# Fitting a minibinder to the helix and strand of a glyoxalase

A leucine on a surface helix of the target, a glyoxalase from *Streptomyces alboflavus*, lay between a group of acidic side chains and a short strand. The starting design, a 72-residue minibinder, covered it with its second and third helices.

Target sequence: MSILKTYARLYADSVEQSLPLLQQLTGSDEPDFRFTDGEVQLVGIGDFLLFAGPPEERAKHMHGSATVVVADLDDLTETLLAAGAVITEAATPAPTGRYLYARHAGGPEVEYVEWTPELVRRVVPR

Starting binder: QKKRLKEKFEKLVEIAKKKGAPKFEPWIDQAQYLLEQLENSDDDDDDDSEKLEKQLEEFLEQFQSVLKKYDQ

In silico complex, binder last:
């Protein structure tokens, strides 16, 4: 099991309002990915994952403390369960691959993502 | 349907136990937990029951896939 990338989660009104500063701070011209889930745009840039949209809609994503991209979600699930974590949202397809949410024992709820091979190749050098 | 999911759970548990690997016990525990939540759900709350069915179904699909990969 390998962690490929970790994102700090940010919540905002719009991509247009927020993205320029994030591009400046991270030194990144282009997002790693950008897609829409209902009225919320998700934008990965640098080590940030931006959830932008109406307050009630983006709030649906606020239960997760981080988003962690892993090489193999099945190996990750095995590790989580063995450590006493609970899968709070079972593995589900997404435009970037598939994701789940898990609550660590006595701790945070975290989104774990396995990217498609194409996205891994584009974002993760070597 | 609750009955189909319970049958799938029971089949996967049998398969996991035949493989004899203790690493599947936490998977069984999680699946059992979801099944208990579904069986205890109030029939009057269709949205809650439907969400639990979906969660159990998705988890069992993942568990089944993992068991197939462990073919020893």
């Amino acid at each position: 099991m390998s962690i490929l990338k970790t994102y700090a989660r940010l919540y905002a009104d719009s991509v247009e309002q927020s993205l320029p500063l994030l591009q400046q701070l991270t030194g990144s011209d282009e997002p790693d990915f950008r897609f829409t889930d209902g009225e919320v745009q998700l934008v990965g840039i640098g080590d940030f994952l931006l959830f932008a949209g109406p307050p009630e809609e983006r709030a649906k994503h606020m239960h997760g403390s981080a988003t962690v991209v892993v090489a193999d979600l099945d190996d990750l699930t095995e590790t989580l369960l063995a450590a006493g974590a609970v899968i709070t949202e079972a593995a589900t397809p997404a435009p970037t691959g598939r994701y789940l949410y898990a609550r660590h024992a006595g701790g945070p709820e975290v989104e774990y993502v396995e990217w498609t091979p194409e996205l891994v190749r584009r974002v993760v050098p070597r | 349907q609750k009955k189909r999911l319970k049958e799938k759970f029971e089949k996967l548990v049998e398969i996991a136990k035949k493989k004899g690997a203790p690493k599947f016990e936490p998977w069984i525990d999680q699946a059992q937990y979801l099944l208990e939540q579904l069986e205890n759900s109030d029939d009057d709350d269709d949205d809650d029951s439907e969400k639990l069915e979906k969660q159990l179904e998705e988890f069992l699909e993942q568990f089944q896939s993992v068991l197939k990969k462990y073919d020893q």

Nothing was measured experimentally; all structures and binding effects were computed predictions.

## Contacts around the target helix

The first candidate, F59A+K69E, replaced binder Phe59, which rested on target Leu81, and binder Lys69, which formed a salt bridge with target Asp74. Predicted affinity fell sharply, and no reliable bound arrangement emerged. Alanine probably left a hydrophobic gap and glutamate probably repelled the aspartate, but the effects could not be separated.

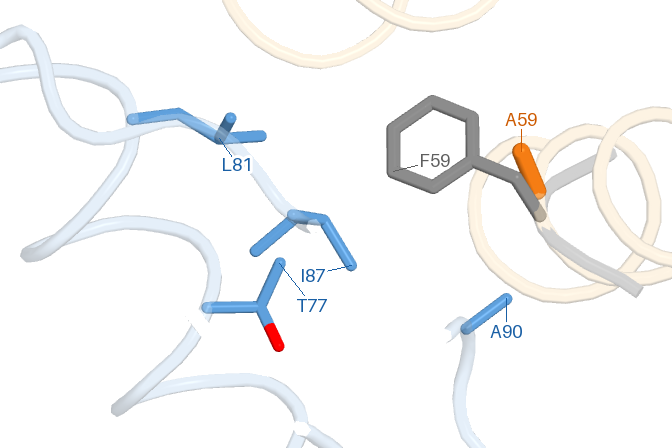
F59A overlaid on the earlier pose, with the old side chain gray, the new one orange, and target Thr77, Leu81, Ile87 and Ala90 blue. The close-ups each come from a single predicted structure, whose polar contacts are dashed; the discussion ignores those that don't recur across predictions.

F59Y+Q62K+V66W changed the same phenylalanine, along with binder Gln62, which hydrogen-bonded to target Asp74 and Thr77, and binder Val66, which lay against that aspartate. Modelled binding trailed far behind that of the running best, and the binder's position became uncertain. Crowding or lost hydrogen bonds may have been responsible.

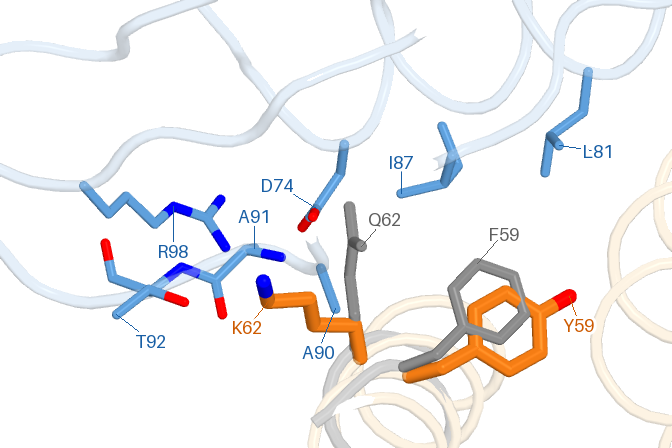
Q62K and F59Y overlaid on the earlier pose, near target Asp74, Leu81, Ile87 and Arg98.

K23R+P26D altered binder Lys23, paired with target Glu78, and binder Pro26, which touched target Leu81 and Ala82. The result was a large predicted loss, without a dependable complex. Since arginine preserved the charge, aspartate on a nonpolar patch was the likelier cause.

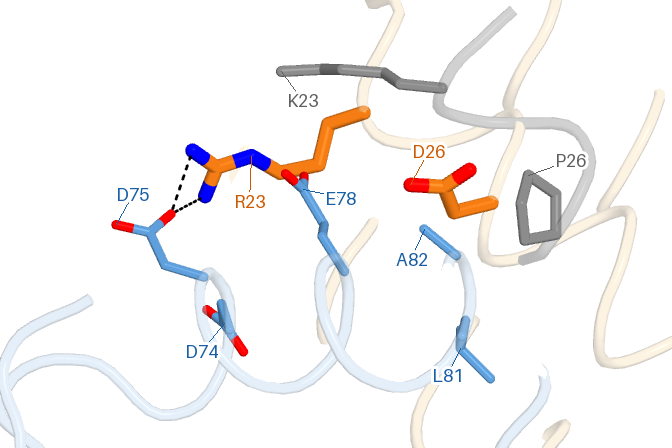
P26D and K23R near target Glu78, Leu81 and Ala82.

W27L+Q30F+K69Y replaced the binder's salt-bridging Lys69, its Trp27, which covered target Thr77, Glu78 and Leu81, and its Gln30, which touched target Leu81 and Ile87 and hydrogen-bonded to the latter's backbone. Computed affinity dropped steeply, and the binder found no clear seat. Losing a broad ring and polar anchors together was plausibly too disruptive.

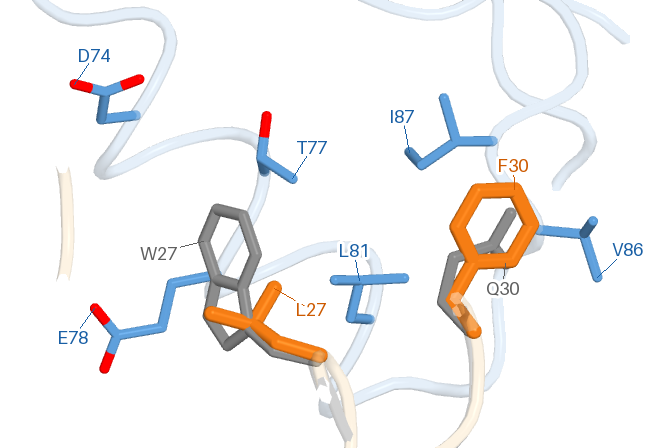
W27L and Q30F overlaid on the earlier pose, near target Thr77, Glu78, Leu81 and Ile87.

E58I+Q62F changed binder Glu58, which grazed target Ala90 and Ala91, and the hydrogen-bonding binder Gln62. Predicted binding fell far short of the running best, leaving the new contacts unresolved. Phenylalanine's inability to replace the amide's bonds to target Asp74 and Thr77 offered one explanation.

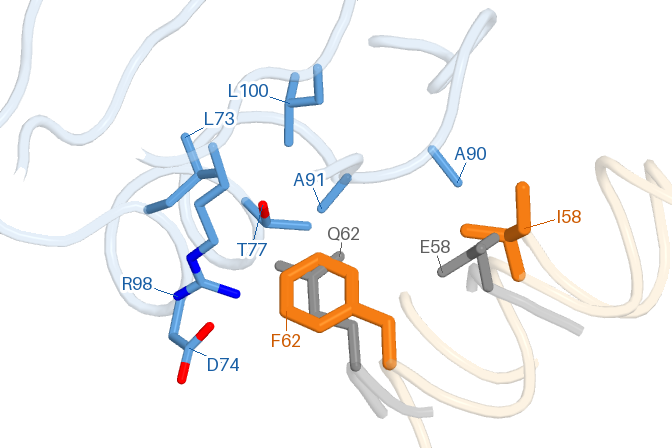
Q62F and E58I near target Asp74, Thr77, Ala90 and Ala91.

K23E+F59L+Q62L replaced the binder side chains facing target Glu78, Leu81 and the Asp74/Thr77 pair, respectively. A heavy loss of affinity was predicted, with no trustworthy docking. Charge repulsion, reduced packing and missing hydrogen bonds could each have contributed.

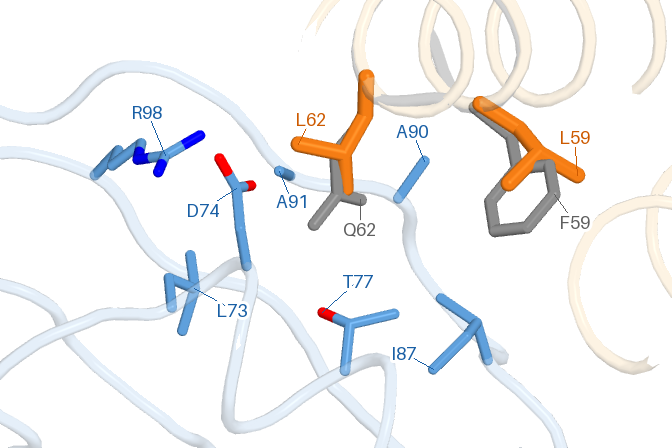
Q62L and F59L overlaid on the earlier pose, near target Asp74, Thr77, Ile87 and Ala90.

## The strand edge

Q30M+S65A removed the binder amide bonded to the backbone of target Ile87, together with binder Ser65, which had no lasting target contact. Expected affinity went far down, and the complex was poorly defined. Methionine resembles glutamine in size but cannot make that bond, suggesting that packing alone was insufficient here.

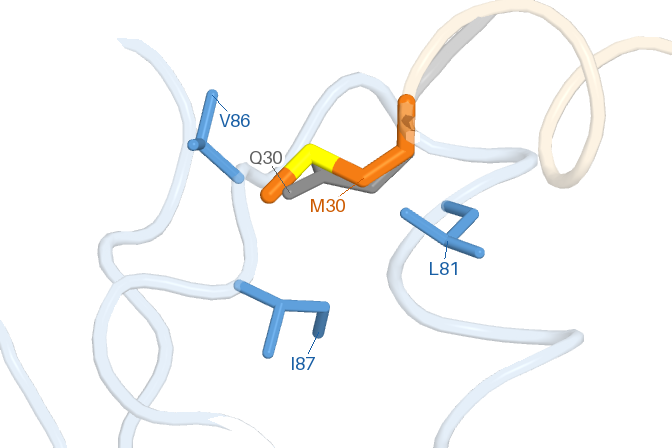
Q30M overlaid on the earlier pose, near target Leu81, Val86 and Ile87.

Q30N+L34F shortened the same amide and enlarged binder Leu34, which had not consistently reached the target. Predicted binding surpassed that of the running best, and both substitutions were carried forward.

Binder Asn30 kept the glutamine's packing and backbone bond, while binder Phe34 spread across target Ile87, Thr88, Glu89 and Ala90. The ring's broad face probably buried more of the strand, although neither substitution was tested alone. Elsewhere, binder Phe59 shifted from target Leu81 to Ile87, and binder Lys69 gained salt bridges to target Asp75 and Glu78. Binder Lys23 lost its bridge, and binder Pro26 left target Ala82.

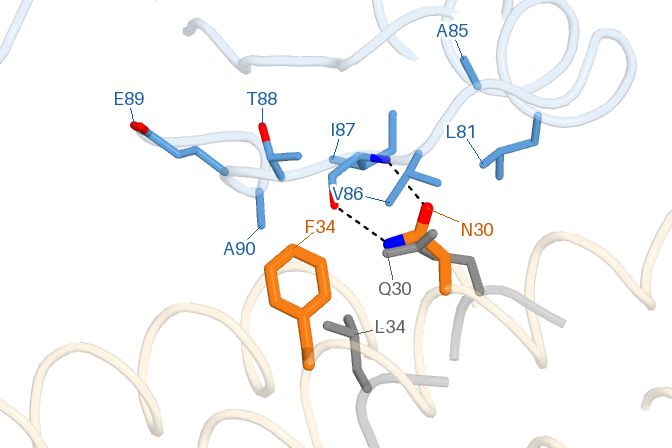
Q30N and L34F near target Leu81, Ile87, Thr88, Glu89 and Ala90.

On this new running best, Q55I+F59M changed binder Gln55, which touched target Glu89 and bonded to the backbone of target Ala90, and binder Phe59, now against target Ile87. The computed loss was large, and no convincing complex formed. Another missing backbone bond, or the exchange of a rigid ring for a flexible chain, may have explained it.

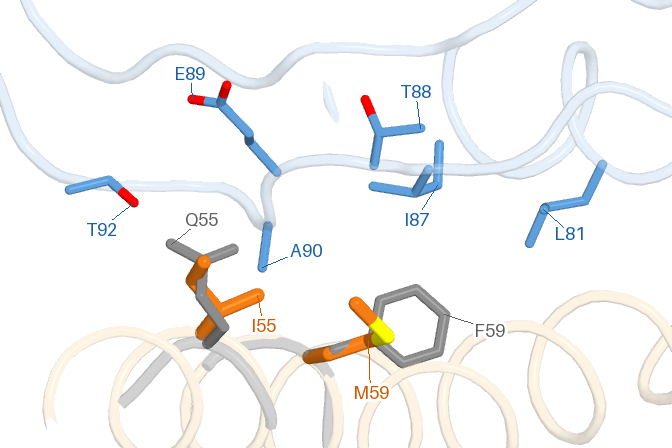
Q55I and F59M overlaid on the earlier pose, near target Ile87, Glu89, Ala90 and Thr92.

F34W+Q62E enlarged the binder's ring on the strand and turned its amide beside target Asp74 and Thr77 into an acid. Modelled affinity plunged, and the binder could not be placed reliably. Repulsion between the new glutamate and target Asp74 was a reasonable suspect.

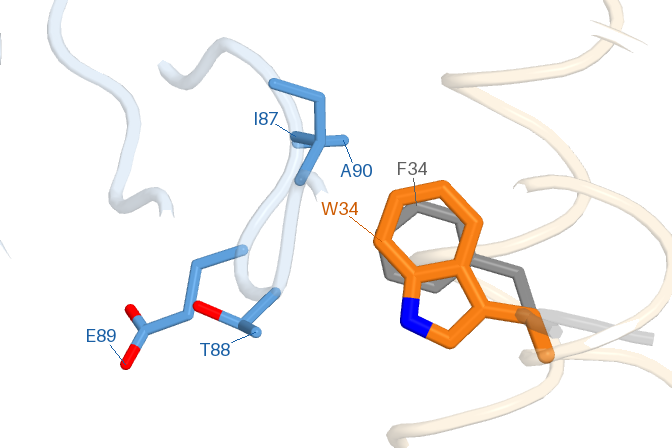
F34W near target Ile87, Thr88, Glu89 and Ala90.

N30I+Y70H replaced binder Asn30, bonded to the backbone of target Ile87, and binder Tyr70, hydrogen-bonded to target Glu78. Predicted binding lagged far behind the running best, with no settled geometry. Like phenylalanine and methionine before it, isoleucine lacked an amide for the strand, though the histidine may also have mattered.

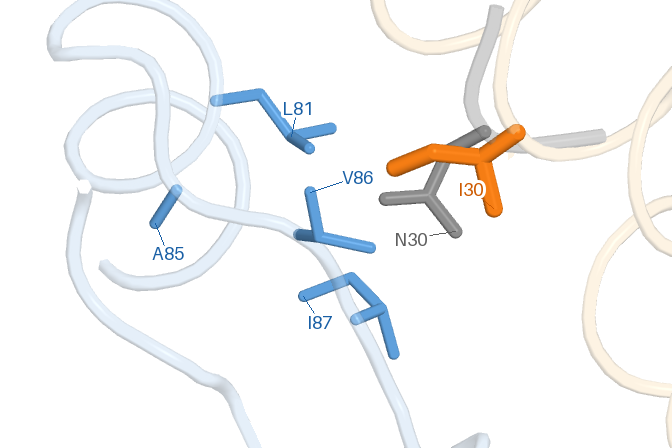
N30I near target Leu81, Ala85, Val86 and Ile87.

F34W+Y70H combined earlier substitutions at the binder's strand-covering ring and its tyrosine bonded to target Glu78. This gave a plain loss in predicted affinity. Binder Trp34 stayed on the strand but missed target Glu89, binder His70 made no stable contact, and binder Lys69 returned to target Asp74. Either substitution could have been costly, but the milder decline implicated Q62E and N30I in the preceding collapses.

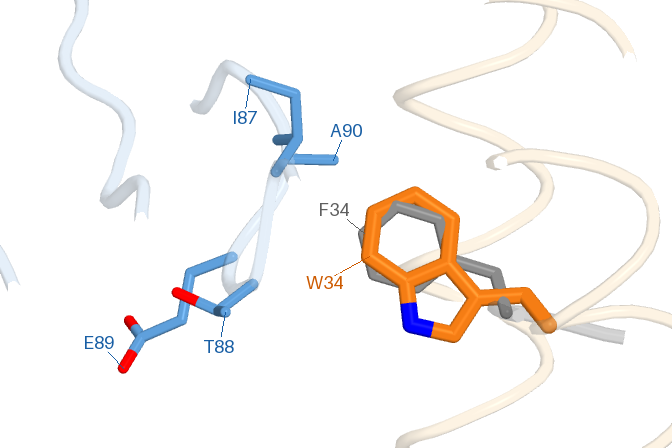
F34W beside target Ile87, Thr88, Glu89 and Ala90.

## The strand, adjoining loop and periphery

Y33K+F34H+E58L changed binder Tyr33, against target Val86, binder Phe34, along the strand, and binder Glu58, at the fringe of target Ala90 and Ala91. Computed affinity held about steady, and the running best was retained.

Binder Lys33 had no persistent partner, His34 hydrogen-bonded to the backbone of target Ile87, and binder Leu58 only brushed the loop. The new bond and a restored bridge from binder Lys23 to target Glu78 may have offset the lost ring packing and the polar contacts given up by binder Lys69 and Tyr70.

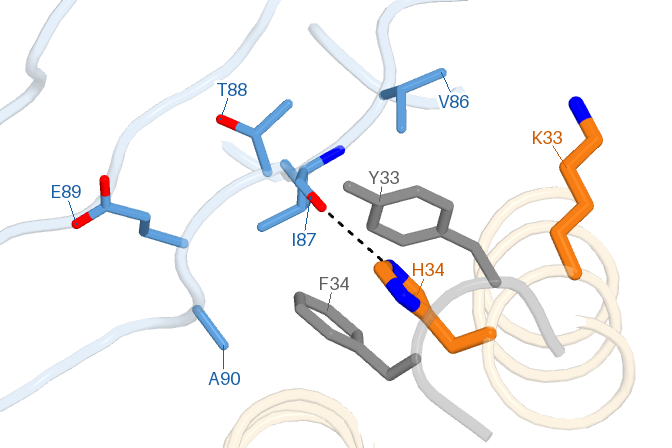
F34H and Y33K near target Val86, Ile87, Thr88 and Glu89.

K23R+E53A+E58I altered binder Lys23 and Glu53, neither steadily engaged with the target, and binder Glu58, which skimmed the loop. Modelled binding exceeded that of the running best, and all three substitutions were kept.

Binder Arg23 and Ala53 remained unengaged, but Ile58 settled against target Ala90 and Ala91. Binder Gln55 added packing against target Ala90, and binder Phe59 regained target Leu81. A branched hydrocarbon plausibly suited the alanine methyl groups, although its contribution was not isolated and the contacts did not explain any effect of its companions. In hindsight, P26D and Q62F were the likelier liabilities when paired earlier with K23R and E58I.

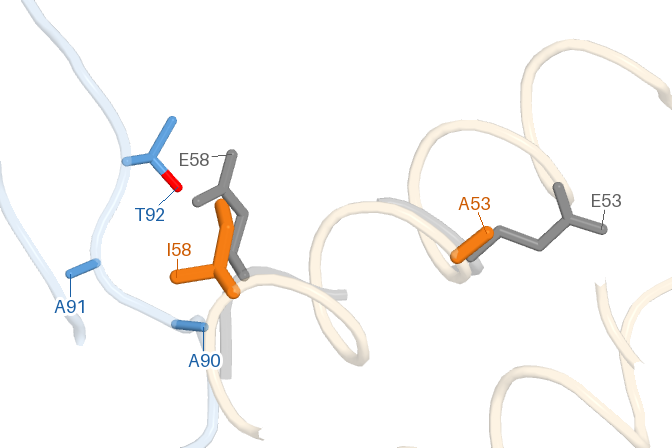
E58I and E53A, with target Ala90, Ala91 and Thr92.

E7A+D48G replaced binder Glu7 and Asp48, both without regular target contacts. Predicted affinity was roughly at parity, and neither substitution was adopted. The new residues also made no lasting contact, consistent with positions outside the interface.

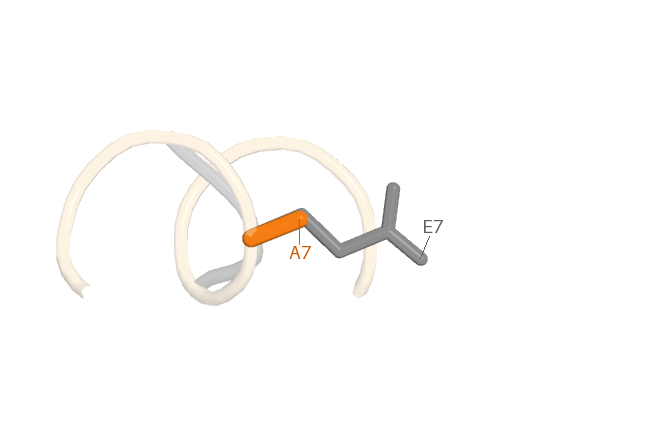
E7A, with no target residue close enough to be drawn.

F34Y+Y70V added a hydroxyl to the binder's ring on the strand and removed its tyrosine bonded to target Glu78. Expected affinity went down. Binder Tyr34 traded broad packing for a bond to the backbone of target Ile87, while binder Val70 had no steady partner. Binder Arg23 gained a salt bridge to target Glu78, apparently too little to compensate for these changes and reduced packing by binder Asn30, Gln55 and Val66.

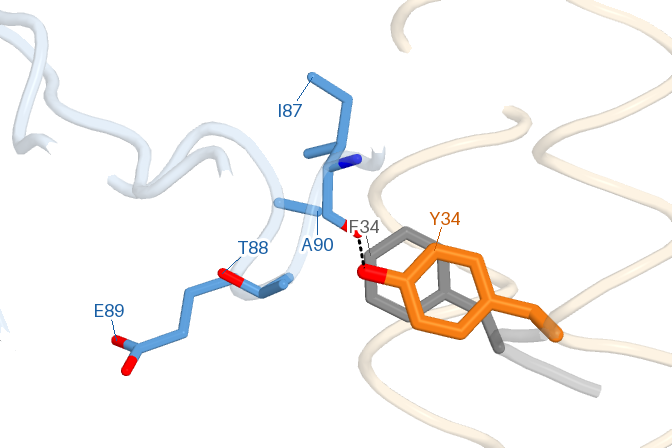
F34Y near target Ile87, Thr88, Glu89 and Ala90.

## The whole interface

The best design overall carried K23R+Q30N+L34F+E53A+E58I. It was predicted to bind better than the starting design, through a confidently modelled interface.

Final binder: QKKRLKEKFEKLVEIAKKKGAPRFEPWIDNAQYFLEQLENSDDDDDDDSEKLAKQLEIFLEQFQSVLKKYDQ

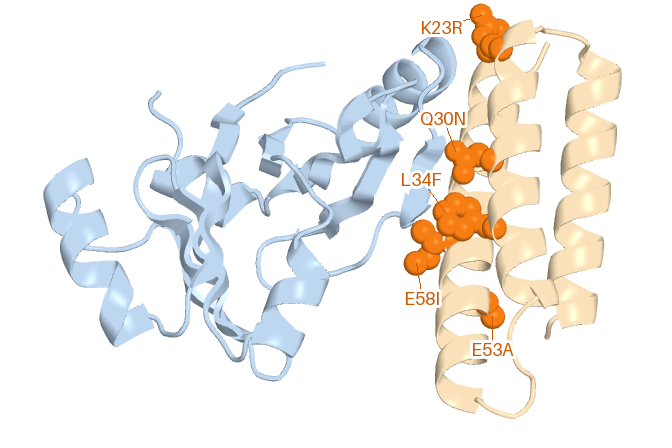
The final complex, with the target pale blue, the binder pale orange, and side chains that differ from the start as orange spheres.

The predictions favored a nonpolar center, with binder Pro26, Trp27 and Phe59 around target Leu81, extended by binder Phe34 along the strand and Ile58 against the loop alanines. Histidine was tolerated at binder position 34 in one combination, whereas tryptophan and tyrosine appeared only in candidates predicted to bind less well.

Around that center, they favored neutral amides: binder Asn30 and Gln55 for the backbones of target Ile87 and Ala90, and binder Gln62 for target Asp74 and Thr77. Binder Lys69 and Tyr70 supplied a positive charge and a hydrogen-bond donor for target Glu78.

Although substitutions were always tested in combination, the predictions argued against making those amides hydrophobic, replacing binder Phe59, or placing acids opposite the target's acidic helix and its leucine.